Side-chain changes in a minibinder against a B12-binding domain

The target was a bacterial B12-binding domain-containing protein.

Target sequence: MRLALVFNPFSYKLHEENLRIVQKYFGLFPPLSLAWVAAIAERAGHECIIVDARTLQLTREETLDILRQFKPDIIGFMMTTYMLRETLEWARFLKEHLAVPVLVGGYNLRVYPRESVADPVVDFGCVESAYHTVPALFEVLEHGGRLDEVPGLVYKQGRPSTRSGRPRARSTPQPRAPPPAQ

Starting minibinder: SKYGEDRFLYKVMAPAGNPPDQDILDDPDGYRRSFASRIPGLDLDRVEVDVTKDDRFIYLTLRIYLR

In silico complex, binder last:
Amino acid sequence: MRLALVFNPFSYKLHEENLRIVQKYFGLFPPLSLAWVAAIAERAGHECIIVDARTLQLTREETLDILRQFKPDIIGFMMTTYMLRETLEWARFLKEHLAVPVLVGGYNLRVYPRESVADPVVDFGCVESAYHTVPALFEVLEHGGRLDEVPGLVYKQGRPSTRSGRPRARSTPQPRAPPPAQ
Amino acid sequence: SKYGEDRFLYKVMAPAGNPPDQDILDDPDGYRRSFASRIPGLDLDRVEVDVTKDDRFIYLTLRIYLR
Repeated sequence: MRLALVFNPFSYKLHEENLRIVQKYFGLFPPLSLAWVAAIAERAGHECIIVDARTLQLTREETLDILRQFKPDIIGFMMTTYMLRETLEWARFLKEHLAVPVLVGGYNLRVYPRESVADPVVDFGCVESAYHTVPALFEVLEHGGRLDEVPGLVYKQGRPSTRSGRPRARSTPQPRAPPPAQ
Repeated sequence: SKYGEDRFLYKVMAPAGNPPDQDILDDPDGYRRSFASRIPGLDLDRVEVDVTKDDRFIYLTLRIYLR
């Protein structure tokens, strides 16, 4: 599988000239939580890149250009309460143009796992560590199997013919993972 | 591999020709040393940096290995 992790910027909707506080140092403060996920994906035999749109101040269009070159099978975001709306807007834009599933992770999913995947754009949530969740999810997506056996996964069930409304989110218990190095 | 696996993989694909990225292209070992110095207890030999580019993109790979 090919995973692209997008580190989307904050929304700076003030005047552009007044918001030119730019971190020019590419990779000065790498998002280690995403780098942890990337290492897990690579170790499991998958390809993973990070699009550091926050540090580089990339537009959604510049990010889309990178992703069209990389050709991901799935895109991932770190979801936090402070950036929920901006992250969902970025995920919606990219999903509309790439037609790929969206995976989210981060602190918000630990506290509100069902609510965090409520937006239709979100296909999967990782509620704890990616250590078990990402390899198991990618096995199911690549070779088939049961999503309810993927540890630490929040996902939506399809719309049954006898129910109305949106799919319900489910969460799967996760085995203990080794701590990150930080 | 040393002791198994990288703990962190910061593998970035970015648009080419961005002047702020040129500092890393010009001195990848300087970036490596600067990064390692910010993490207490991280030996410099556990940090690997590779930088390449083509006409369209810059490719930065930062790997951190654990004991």

All the structures and binding effects here, however plausible, were computed rather than measured.

We begin with the binder mutation K11E, which made predicted binding far weaker. In the first strand, K11 had formed a backbone hydrogen bond with target I50, and the variant could not be placed reliably on the target. Glutamate has the same backbone, so the likelier problem was its negative charge near target E42.

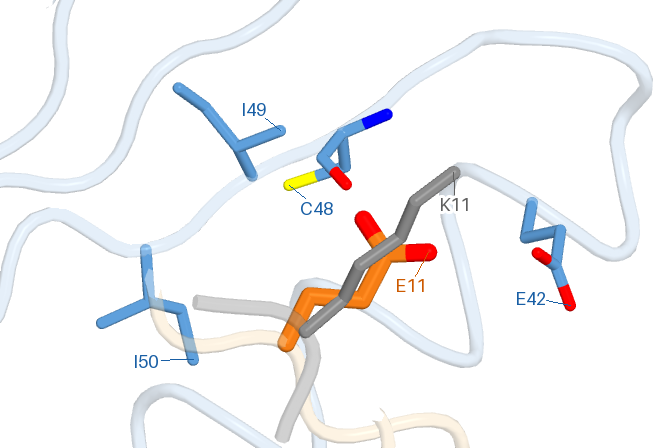
K11E overlaid on the earlier pose, with the old side chain gray, the new one orange, and target E42, C48, I49 and I50 blue. Only one of the repeated predictions is pictured each time, with dashes for its possible hydrogen bonds; a bond that most other predictions lack is treated as absent in the text.

Next door, V12K came out far behind the starting design in the prediction. The valine had only grazed target I50, yet with lysine no convincing complex emerged. That faint contact explained little, though a long, charged side chain may have suited the nonpolar surroundings poorly.

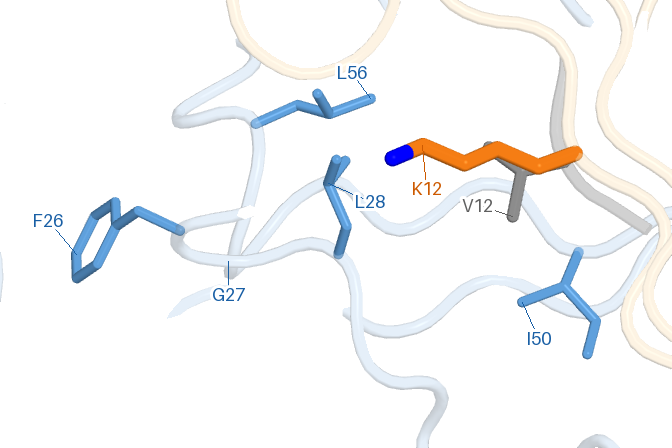
V12K with target F26, L28, I50 and L56.

The calculation strongly disfavored Y10H. This first-strand tyrosine had rested against target G27, P30, P31 and I50 while hydrogen bonding to D52. With histidine the binding geometry became uncertain, perhaps because the smaller, more polar ring could not both cover the prolines and reach the aspartate.

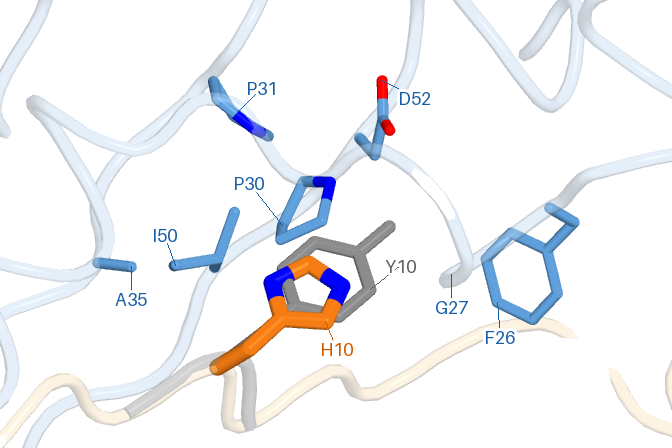
Y10H among target G27, P30, P31, I50 and D52.

L9E was computed to be highly unfavorable, so the starting design remained the current lead. Binder L9 had made a backbone hydrogen bond to target A35 and laid its side chain against A38, A39 and E42 on the same helix. The variant had no dependable placement. Presumably a carboxylate was unwelcome beside alanines and another acid.

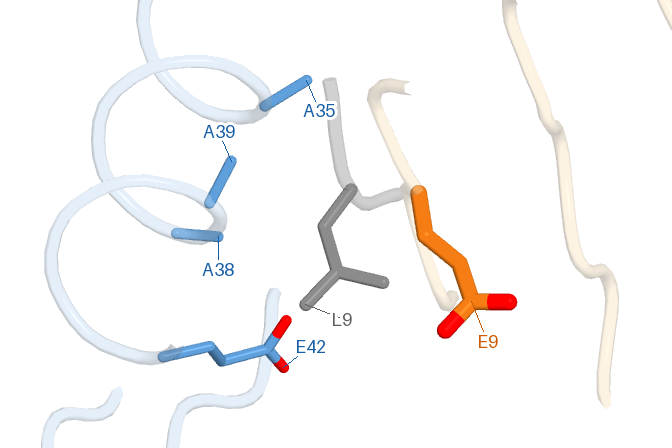
L9E beside target A35, A38, A39 and E42.

With D6P, in the loop before that strand, predicted binding was stronger, and this variant became the current lead. The aspartate had sat near the like charge of target E42, whereas proline just brushed target A39. Binder K11 gained a salt bridge to E42, while binder E5 and R63 lost theirs to target R43 and E42, respectively. Relief of repulsion was a plausible cause, possibly helped by a stiffer loop.

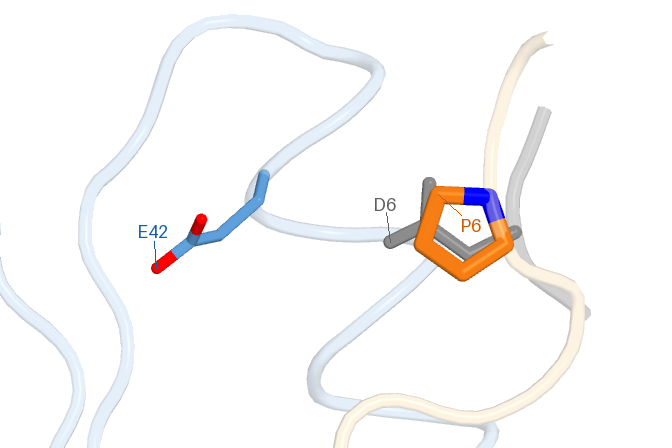
D6P near target E42.

R38Q, in the binder's second helix, left predicted binding essentially unchanged and was not kept. Arginine had leaned on target L28, while glutamine only skimmed L28 and F29. The positive charge apparently mattered little here.

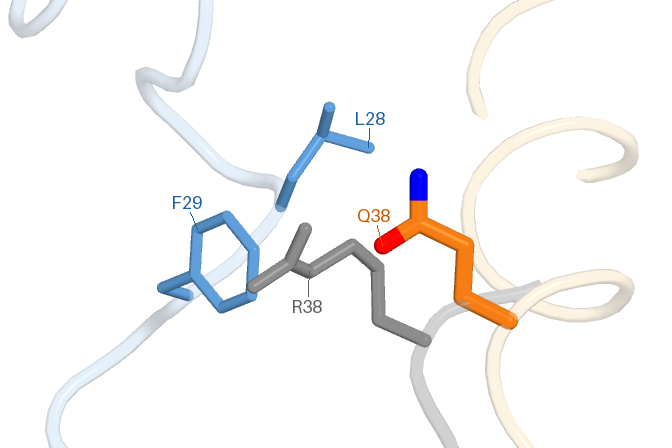
R38Q with target L28 and F29.

On the same helix, S34Y came out behind the current lead in the prediction. Serine had made no consistent target contact, and tyrosine hardly reached target L28. Elsewhere, binder M13 lost a backbone hydrogen bond to target I50, binder Y31 lost its packing against target G27, and the salt bridge to target E42 passed from binder K11 to R63. The bulky ring may have shifted the interface for little return.

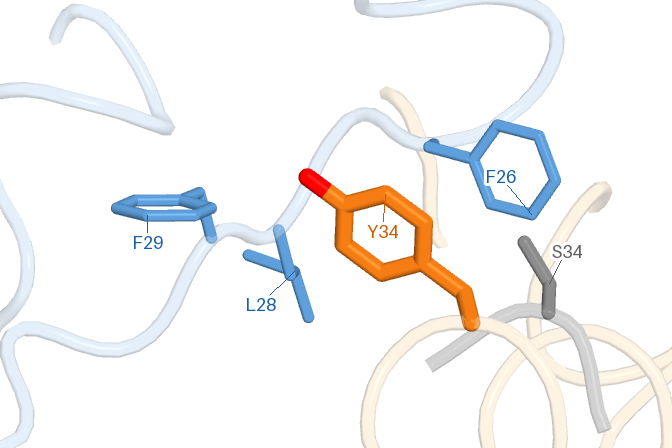
S34Y near target F26, L28 and F29.

Back in the first strand, K11L was strongly disfavored by the calculation. In the current lead, lysine had both its backbone bond to target I50 and the salt bridge to target E42, but leucine gave no trustworthy bound structure. Together with K11E, this suggested that avoiding a negative charge was not enough, and that the site near target E42 and E47 preferred a positive one.

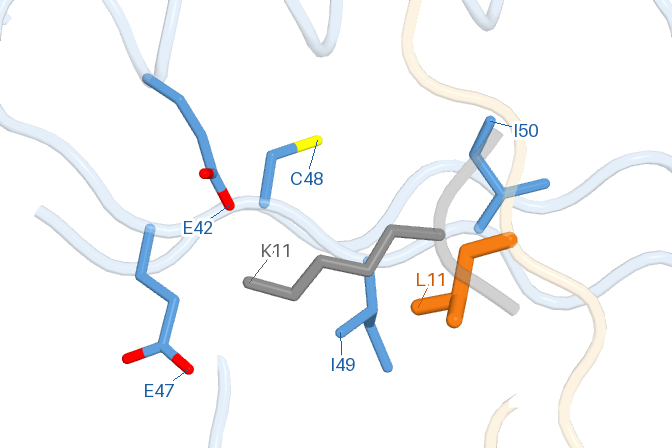
K11L overlaid on the earlier pose, with target E42, E47, I49 and I50.

L66F was computed to be about neutral, and the leucine stayed. Either side chain in this binder loop lay against target A181, so the aromatic ring found no new partner.

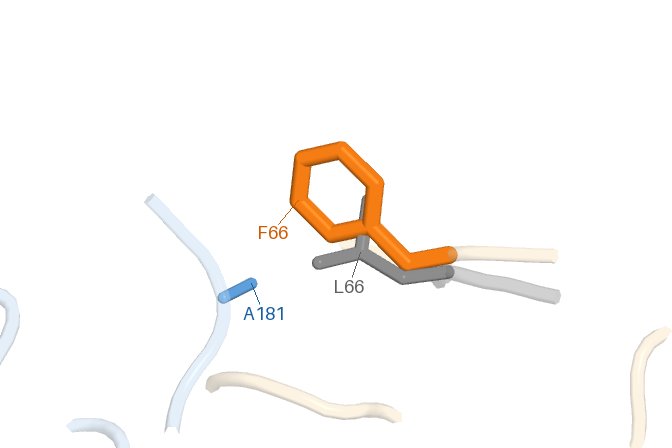
L66F beside target A181.

A14M, in the first strand, came out roughly level in the prediction and was also set aside. Alanine had been at the edge of contact with target L56 and I66, and methionine settled against L56. Binder K11 traded its salt bridge for contact with target I49, and binder Y31 gained packing and a hydrogen bond with target L28. However, binder M13 lost its backbone bond to target I50, and binder P15 its contact with target I66. The gains and losses may have cancelled.

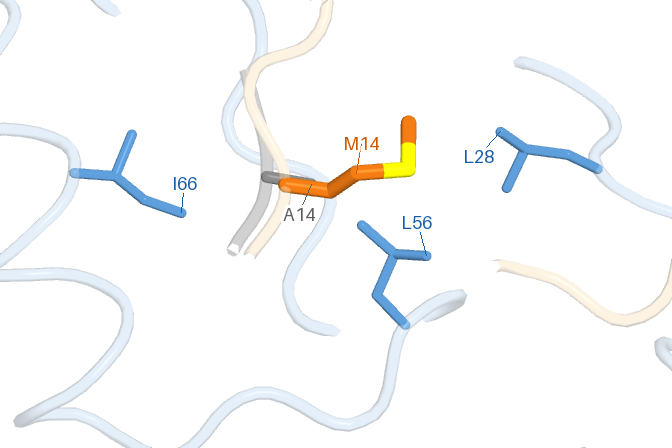
A14M with target L28, L56 and I66.

Predicted binding was far weaker with L9D. Leucine had fitted against target A38, A39 and E42, whereas aspartate left the complex without a reliable arrangement. Acids of two lengths had now fared alike, which pointed to their charge, or the loss of nonpolar surface, as the likely trouble.

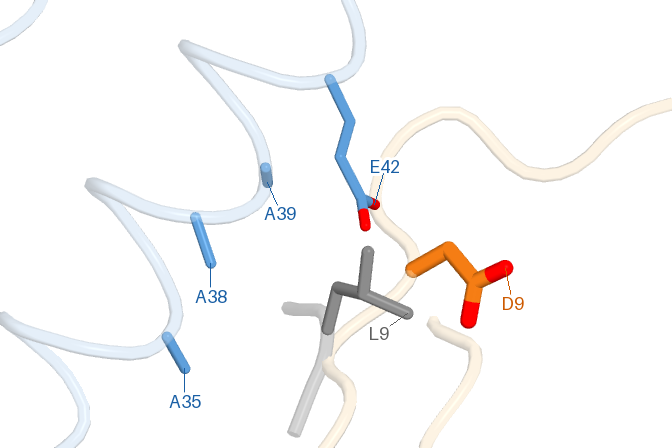
L9D beside target A35, A38, A39 and E42.

M13R, farther along the strand, fell far behind the current lead in the prediction. Methionine had nestled among target I49, I66 and Q69, with a backbone hydrogen bond to I50. Arginine still met I49 and I66, reached F70 and hydrogen bonded to Q69, but the I50 bond was gone, as was the bond from binder Y31 to target G27. The new contacts probably could not repay the cost of putting a charge in a largely hydrophobic patch.

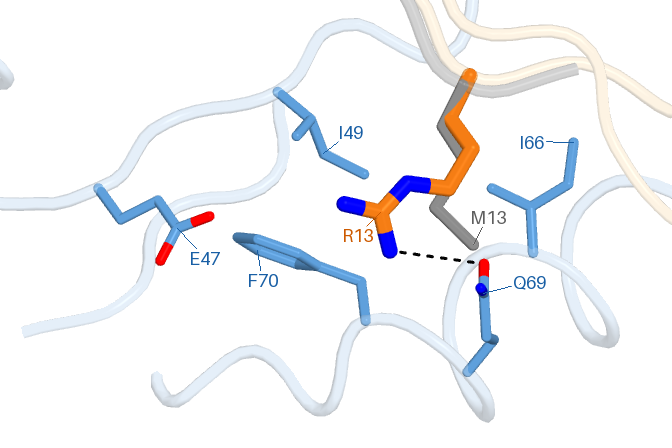
M13R among target I49, I66, Q69 and F70.

F35V, in the second helix, was favored by the calculation and joined D6P in the current lead. Phenylalanine had rested on target P30, while valine met F29. Binder Y10 gained contacts with target L28 and F29, and binder D23 with target F26. In exchange, the binder gave up the K11 salt bridge to target E42 and the hydrogen bonds from M13 and Y31 to target I50 and G27. The smaller side chain may have let this target loop settle more closely against the binder.

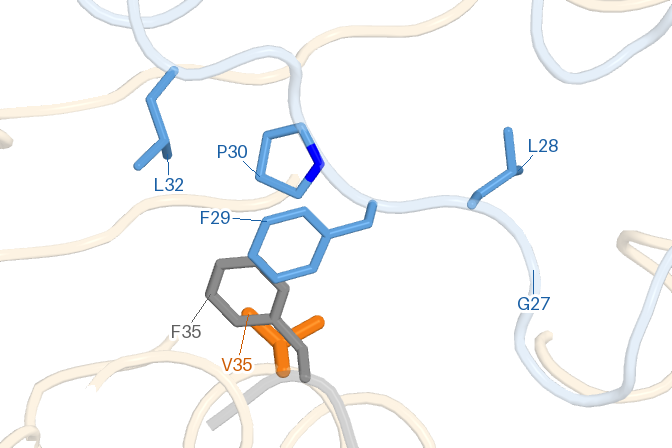
F35V with target L28, F29, P30 and L32.

P20I made no appreciable difference to predicted binding and was not carried forward. This loop proline had touched target L56, and isoleucine reached L28 as well. Meanwhile binder D23, Y31 and S34 all lost contact with target F26, which perhaps offset the gain.

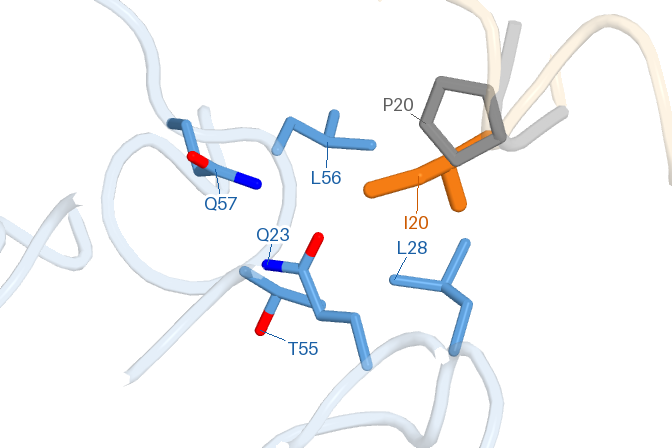
P20I near target L28, T55, L56 and Q57.

Y31F, in the second helix, was computed to be unfavorable, so the tyrosine stayed. It had lain against target F26 and L28 and hydrogen bonded to the L28 backbone, whereas phenylalanine kept only a glancing contact with L28. Binder D23 and S34 also lost target F26, and binder Y10 lost target F29, although binder N18 gained a hydrogen bond to the backbone of target L56. Since only a hydroxyl was removed, that group probably helped hold the target loop in position.

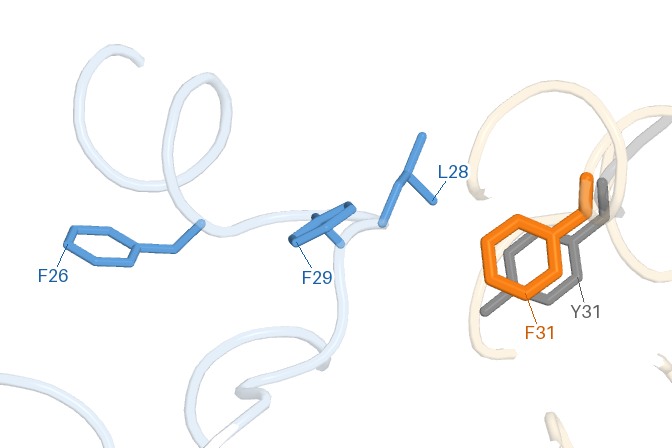
Y31F with target F26, L28 and F29.

The best design overall therefore carried D6P and F35V. Its predicted binding was far stronger than that of the start, and its interface was modelled with confidence.

Final sequence: SKYGEPRFLYKVMAPAGNPPDQDILDDPDGYRRSVASRIPGLDLDRVEVDVTKDDRFIYLTLRIYLR

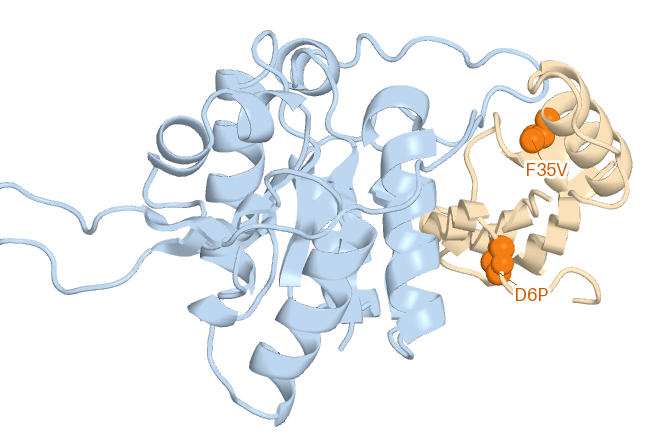
The whole final complex, with the target pale blue, the binder pale orange, and the D6P and F35V side chains as orange spheres.

So what did this target want from a binder? The predictions favored an interface built around the binder's first strand, with backbone hydrogen bonds to target A35 and I50. Along it, they preferred nonpolar L9 against target A38 and A39, aromatic Y10 spanning the target prolines and D52, positive K11 near target E42 and E47, compact V12, and hydrophobic M13 against target I49 and I66. Acids at binder positions 9 and 11, positive charges at 12 and 13, histidine at 10 and leucine at 11 were the choices to avoid.

Around that strand, the calculation favored proline over an acid at binder position 6. Facing the target loop from F26 to P30, it preferred a tyrosine with its hydroxyl at 31, and smaller side chains over aromatic rings at 34 and 35. The changes tried at binder positions 14, 20, 38 and 66 were tolerated, but brought no predicted advantage.